The target was inosose dehydratase from Eubacteriales, possibly a single domain of it. The site combined a helical face with an adjoining β-strand and nearby loops. Every structure and outcome here was computed, and no binding was tested in an assay.

Target sequence: MYNLKFGCQSYPWKMGKHFGQLPRMLKVAAEAGIVCCFHPNSAKNSLFRTEEDYEAMFELIQPTAIGWAPDVGHIENGGMSAIEQMKAHRDLIRHVHFKDRIAQNEWAVMGEGKIDYPAIIQYLAETGYLGWIMVEDESPRAETDSDGVVAEDGKYMCRQIHR

Starting minibinder, 70 residues: SPYFPNGPKIVDLDPTDPDSDILSGIAYRIDADNYYKVEFDFAPDHPPQLRIYQRRGDTLELLAILEDNS

Folding the sequences together gives this model.
């Protein structure tokens, strides 16, 4: 027990040290024309996957210039409500990623999953989001018909945005 | 910007490896083989670096290494 807790603490401590160096490097990035955001995923070994991980991430980035790029699919896959996380941290959002989901680790073409994207799109519109929405399709069909799923995802997004 | 004439680019960094000295992300992804890549390298054997790459097909070109020399 004790040795396992020590090992876990070393991971967060190392990342905390590196993130302490970020403010100066974000200034260098800005001079090069780069705006940075964290875009966490939900893989089993991901640094920021669960609600507890996201709480730590938000405390780490809140005092810096770095933003947040929520991926709706990954947030839901990590056991959180994406719209509630986005509402709680709206001021950090600089870029948005969409991925639809049927169940844990089961990705879908946009509109074929269970995520309430109409509500999320309405929320972004109502709060004045003017950035890009990046659609990432990891459905099984994307492996064999990437052009087809891209076309279907685009049609879905157009229908939802132009409502 | 000397590297991005059409205005600032949002880079989505992927903090997936807590043991890495490198924090990286992709910008302006046209497709799987055409994009920009950005790396922050915090390894202790040099000053912190920001590296900017462009991938065009099978070629990954280093465009710049920028350091915090303050």
């Amino acid at each position: 027990m004790y040795n396992l807790k020590f090992g876990c603490q070393s991971y967060p401590w190392k990342m905390g040290k590196h993130f302490g160096q970020l403010p100066r490097m974000l200034k260098v990035a800005a001079e090069a024309g780069i705006v940075c955001c964290f875009h966490p995923n939900s893989a089993k070994n991901s640094l920021f996957r669960t609600e507890e991980d996201y709480e730590a991430m938000f405390e780490l980035i809140q005092p810096t210039a770095i933003g947040w790029a929520p991926d709706v699919g990954h947030i839901e896959n990590g056991g959180m409500s994406a719209i509630e996380q986005m509402k709680a941290h709206r001021d950090l959002i600089r870029h948005v990623h969409f991925k639809d989901r049927i169940a844990q680790n089961e990705w879908a073409v946009m509109g074929e999953g269970k995520i309430d994207y109409p509500a999320i799109i309405q929320y972004l519109a109502e709060t004045g989001y003017l950035g890009w929405i990046m659609v990432e399709d990891e459905s099984p069909r994307a492996e064999t018909d990437s052009d087809g799923v891209v076309a279907e995802d685009g049609k879905y997004m157009c229908r939802q945005i132009h409502r | 910007s000397p590297y991005f004439p059409n205005g600032p680019k949002i880079v989505d960094l992927d903090p997936t490896d807590p043991d890495s000295d490198i924090l990286s992300g992709i910008a302006y992804r046209i497709d799987a083989d055409n994009y920009y890549k950005v790396e922050f390298d915090f390894a202790p054997d040099h000053p912190p670096q920001l590296r900017i790459y462009q991938r065009r097909g099978d070629t990954l070109e280093l465009l710049a290494i920028l350091e915090d020399n303050s």

The binder's first strand paired with the target's backbone from Gly33 to His39, while its third and fourth strands faced the target helix bearing Met25, Val28 and Ala29.

## Mutant 1

D14Y with L50Y was predicted to be very harmful relative to the starting design. No reliable complex emerged. Binder Asp14 had only grazed the target, whereas Leu50 had rested against target Val28 and Ala29. Tyrosine may have been too bulky there, though neither mutation was tested alone.

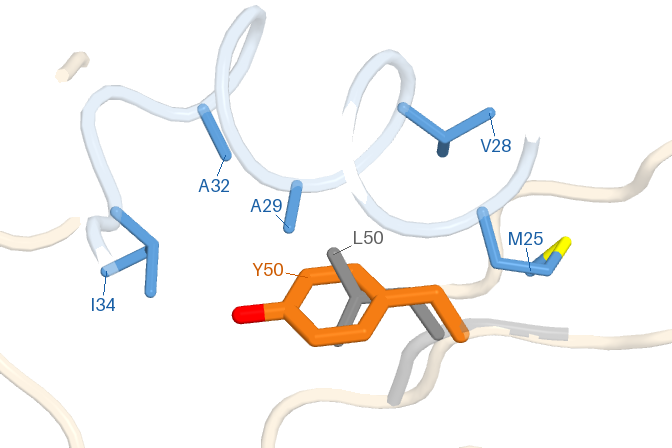
L50Y near target Val28 and Ala29, with the old side chain gray, the new one orange and target residues blue. Here and below, any dashes link polar atoms that lie close in one sampled model; the description keeps to bonds found in a majority of the models.

## Mutant 2

The calculation disfavored F4Q with D12N. Binder Phe4 had covered target Gly33 and Ile34, but glutamine met target Trp132 instead, and binder Ser1 and Tyr3 let go of target Ala32. Binder Asn12, lacking aspartate's charge, kept the hydrogen bond to target His97 but lost the one to His95.

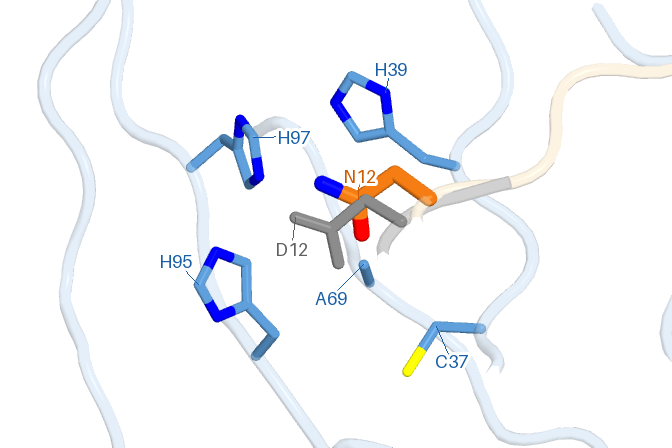
D12N with target His39, His95 and His97.

## Mutant 3

I10V and F42E together were expected to reduce affinity sharply, and the binder could not be placed with confidence. Its Ile10 had touched target His95, and its loop residue Phe42 had lain across target His18, Gln21, Leu22 and Met25. A carboxylate probably suited that partly greasy helical patch poorly.

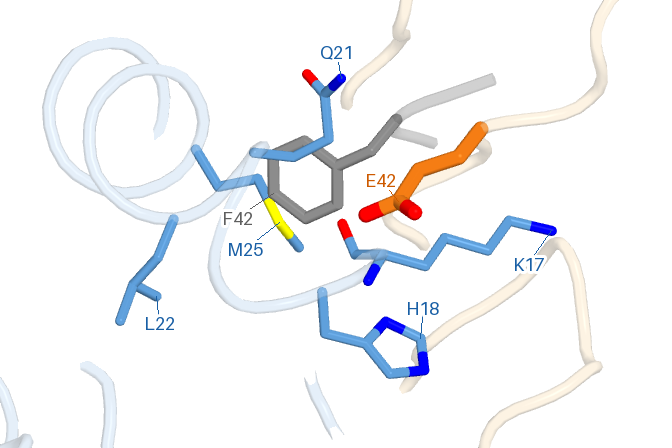
F42E with target His18, Gln21, Leu22 and Met25.

## Mutant 4

F4S with I10T came out behind in the prediction. Binder Thr10 still reached target His95, as isoleucine had. Binder Ser4, however, made no lasting contact, and the N-terminus again released target Ala32, suggesting that the phenylalanine helped hold this end down.

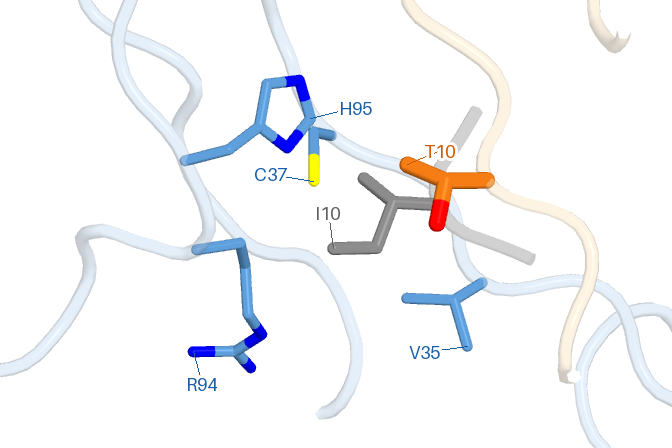
I10T with target Val35, Cys37 and His95.

## Mutant 5

The calculation strongly disfavored D12E, D14Q, D21E and F40K, giving no trustworthy complex. Binder Asp12 had hydrogen-bonded to target His95 and His97, Asp21 had formed a salt bridge with target Lys14, and Phe40 had contacted target Met25, Ala29 and Cys36. Lysine in that nonpolar patch was one plausible cause among several.

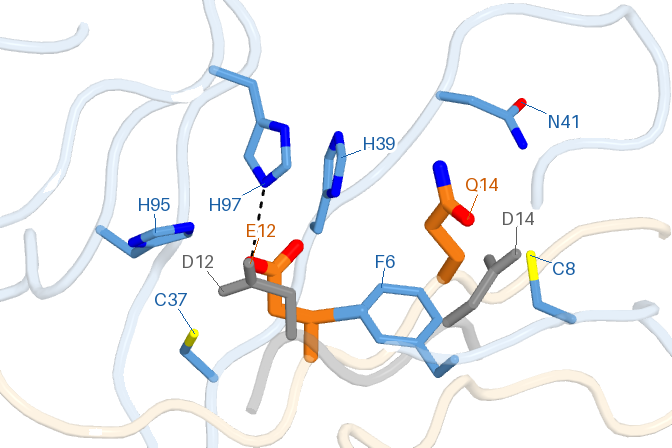
D12E and D14Q with target His39, Asn41, His95 and His97.

## Mutant 6

F4N with L50P was predicted to be highly harmful. The placement became uncertain. Both mutations removed hydrophobic side chains, which had met target Ile34 and Val28 respectively. Proline, having no backbone NH, may also have disrupted the binder's fourth strand.

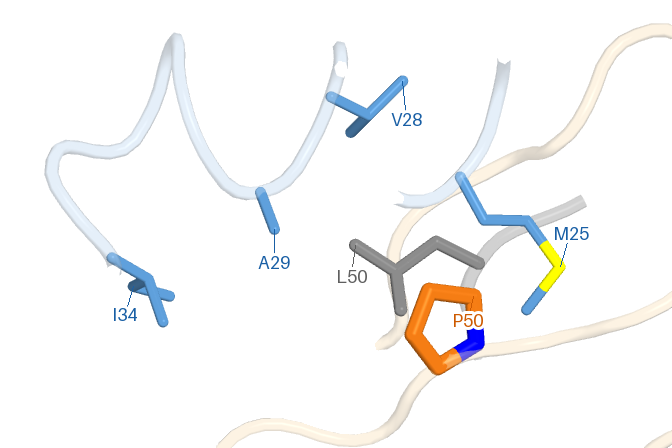
L50P with target Met25, Val28 and Ala29.

## Mutant 7

K9M with F40L came out far ahead in the prediction and became the running best. Binder Met9 kept lysine's backbone hydrogen bonds to target Gly33 and Val35 and added contact with Ile34, a natural partner for an uncharged, flexible side chain. Binder Leu40 touched the target less than phenylalanine had, while Pro18 gained a backbone hydrogen bond with target Lys14. The credit could not be divided between the mutations.

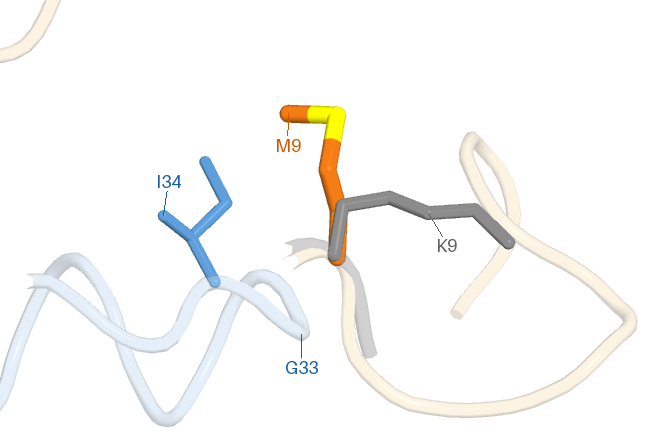
K9M with target Gly33 and Ile34.

## Mutant 8

Against the new running best, P18R with S20W was expected to reduce affinity greatly. In this binder loop, Trp20 reached target Met15 and Leu47, but Arg18 lost proline's backbone bond to target Lys14, and Asp21 lost its salt bridge to that lysine. The rearrangement may have cost more than the tryptophan supplied.

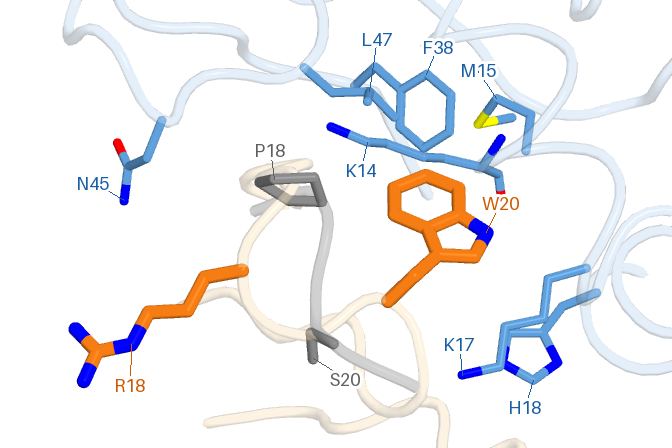
P18R and S20W with target Lys14, Met15 and Leu47.

## Mutant 9

P15Q with I22M was disfavored by the calculation. Binder Pro15, late in the first strand, had nestled against target Phe38, His39, Pro40 and Phe48, whereas glutamine only brushed Met15 and Leu47. Binder position 22 stayed marginal, so the lost nonpolar contact at 15 seemed the likelier cause.

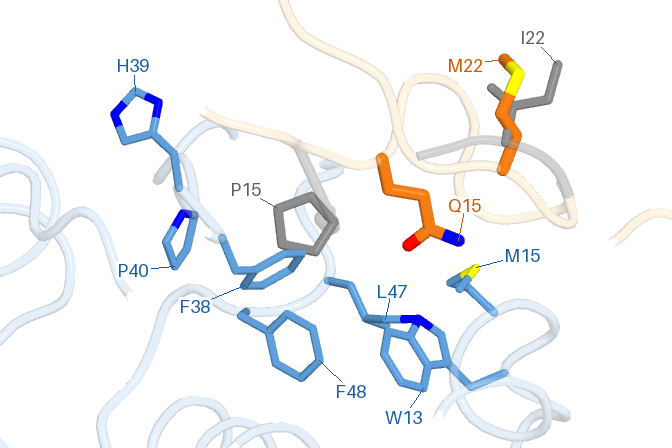
P15Q and I22M with target Met15, Phe38, Leu47 and Phe48.

## Mutant 10

P15W with S20W was expected to enhance affinity, and both joined the running best. Binder Trp15 spread across target Met15, His18, Phe19, Phe38 and Leu47, a largely hydrophobic surface suited to a broad ring. Binder Trp20 met target Tyr11 and Leu47, beyond serine's reach, and Asp14 gained a hydrogen bond to the backbone of target Asn41. Since S20W had also appeared in mutant 8, its value may have depended on its neighbors.

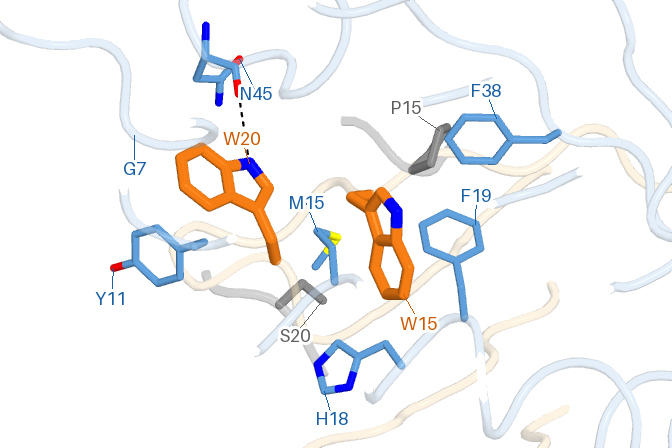
P15W and S20W with target Tyr11, Met15, Phe19 and Phe38.

## Mutant 11

F4T with I52W fell far behind in the prediction. Binder Trp52, on the fourth strand, retained isoleucine's contact with target Ile34 but found no new partner. Binder Thr4 lost hold of the target, and Ser1 and Tyr3 left target Ala32, echoing earlier polar replacements of Phe4.

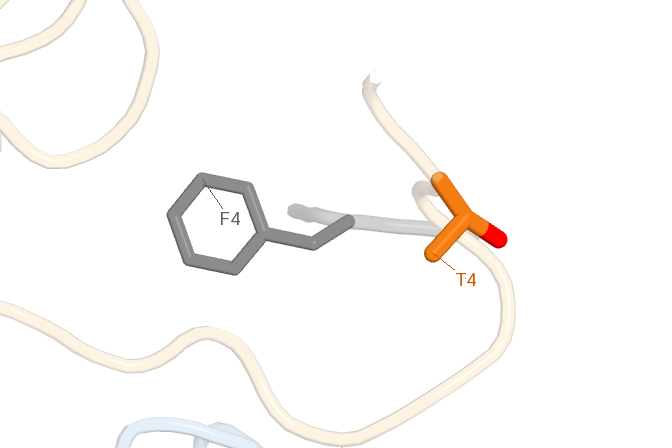
F4T, with the old binder overlaid on the new pose and no target residue near enough to draw.

## Mutant 12

L23A with I52P was predicted to be harmful. Shortening binder Leu23, on the second strand, removed its contact with target Phe38, and binder Trp15 lost target His18. Binder Pro52 still touched target Ile34, although it may have strained its own strand.

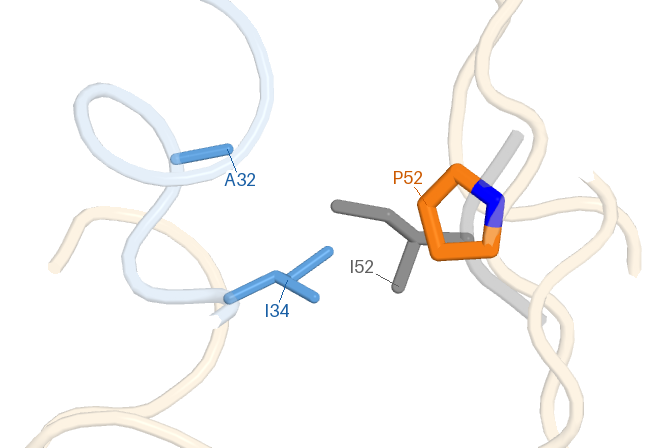
I52P with target Ala32 and Ile34.

## Mutant 13

The calculation heavily disfavored E67D with S70N. These C-terminal binder positions had only skimmed target Val28 and Arg24, so their own contacts did not explain so large a drop. Elsewhere, binder Tyr3, Trp15 and Leu50 lost target Ala32, His18 and Val28, respectively.

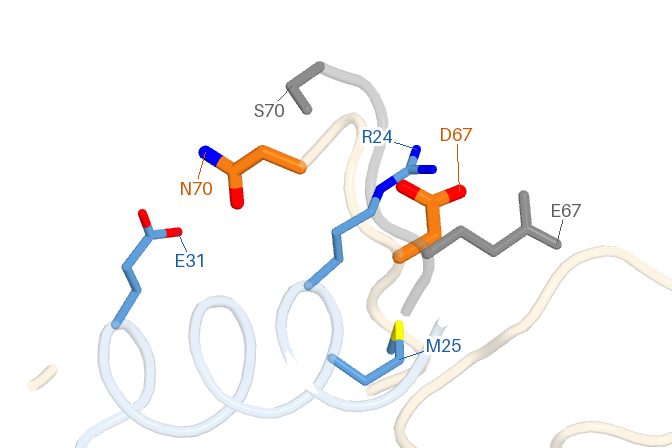
E67D and S70N with target Arg24, Met25 and Glu31.

## Mutant 14

Combining M9L, L13A, V38I and L40W was expected to reduce affinity severely. No dependable pose was found. Binder Met9 and Val38 had flanked target Ile34, Leu13 had covered target Cys36, and Leu40 had met target Met25. A gap at binder position 13 or crowding at 40 could have upset this nonpolar center.

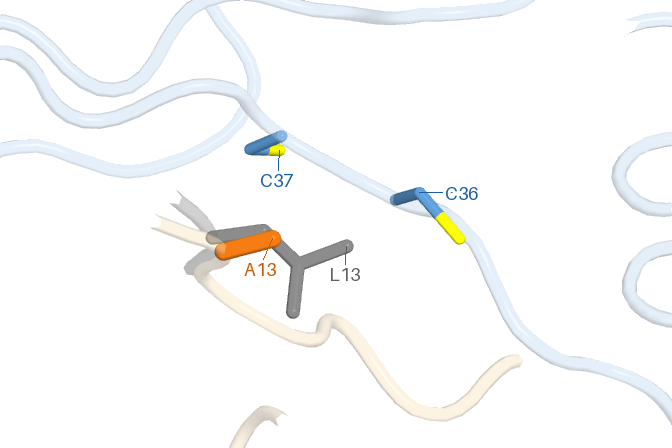
L13A with target Cys36 and Cys37.

## Mutant 15

S1T, I10Q, P18R and R56Q were together predicted to be helpful, and all entered the running best. Binder Thr1 kept serine's hydrogen bond to the backbone of target Ala32 and added close contact with Ala32 and Gly33. Binder Gln10 still touched target His95, and its amide allowed a new hydrogen bond to the backbone of target Val35. Binder positions 18 and 56 had no persistent contacts before or after, making the first two mutations the likelier contributors.

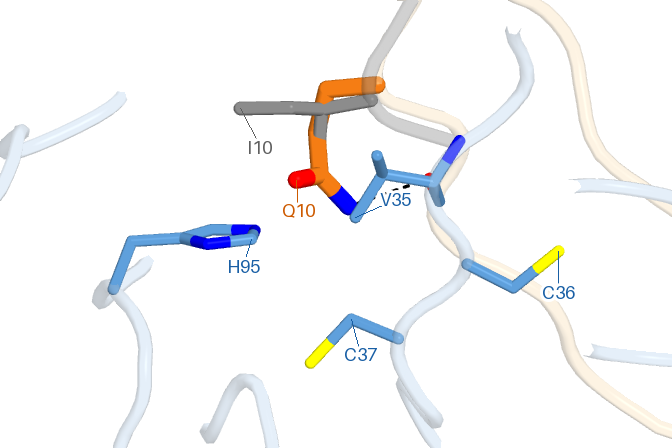
I10Q with target Val35, Cys36, Cys37 and His95.

## Mutant 16

D12T with D21Y came out far behind the updated running best in the prediction. The model gave no credible complex. Binder Asp12 had bonded to target His95 and His97, and Asp21 to target Lys14 and His18. Removing both carboxylates probably left these basic and polar groups without suitable partners.

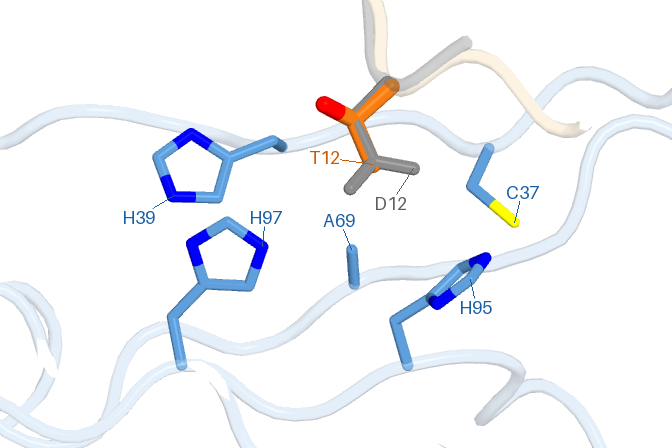
D12T with target His39, His95 and His97.

## Mutant 17

W20A with L23V was strongly disfavored by the calculation. Binder Trp20 had leaned on target Leu47 and hydrogen-bonded to the backbone of target Asn45, while alanine only grazed His18. Binder Val23 lost leucine's contacts with target Leu22 and Phe38. Distant binder Thr1 also detached, suggesting a wider shift.

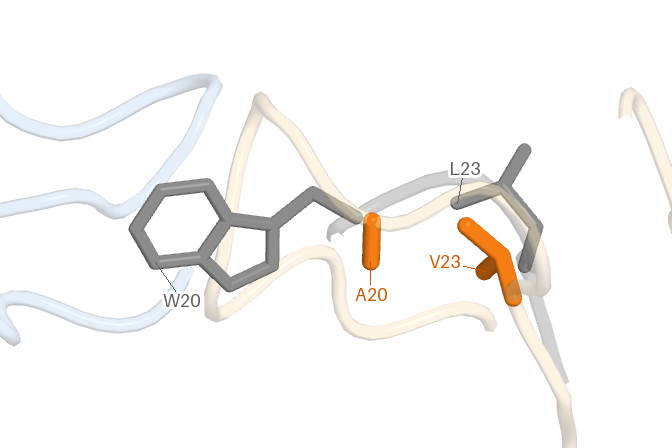
W20A and L23V, with the old binder overlaid on the new pose and no target residue near enough to draw.

## Mutant 18

F4K, D12E, R18Q and Q49L were jointly predicted to be very harmful. Binder Glu12 preserved the hydrogen bonds to target His95 and His97, and binder positions 18 and 49 remained peripheral. Binder Lys4 abandoned target Gly33 and Ile34, and Thr1 came loose too, again pointing toward the missing phenylalanine.

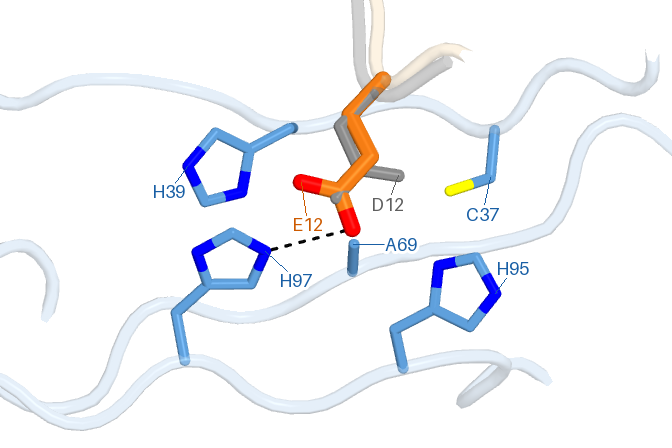
D12E with target Cys37, His39, His95 and His97.

## What the predictions favored

Mutant 15 was the best overall, far ahead of the start in the prediction and with a confidently modelled interface. It carried S1T, K9M, I10Q, P15W, P18R, S20W, F40L and R56Q.

Final sequence: TPYFPNGPMQVDLDWTDRDWDILSGIAYRIDADNYYKVELDFAPDHPPQLRIYQRQGDTLELLAILEDNS

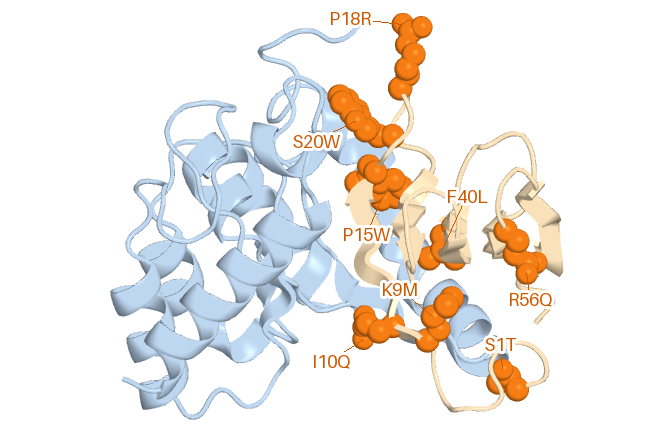
The final complex, with the target pale blue, the binder pale orange and side chains differing from the start as orange spheres.

Mutations always came in groups, so preferences at single positions remained inferences. The predictions favored a binder strand pairing through Met9, Val11 and Leu13 with the target backbone from Gly33 to His39, supported by a hydrogen-bonding glutamine at binder position 10. They favored hydrophobic cover for target Ile34 from binder Phe4, Met9, Val11, Val38 and Ile52, and for the target helix from binder Leu40, Phe42 and Leu50. Large nonpolar side chains, binder Trp15, Trp20 and Leu23, suited the region around target Phe38 and Leu47. Acidic binder residues suited the polar spots, with Asp12 facing target His95 and His97, and Asp21 facing target Lys14.

The changes to avoid, judging by the disfavored mutants, were polar residues at binder position 4, charges at 40 or 42, smaller side chains at 13, 20 or 23, bulky aromatics at 50 or 52, and proline at either of those fourth-strand positions.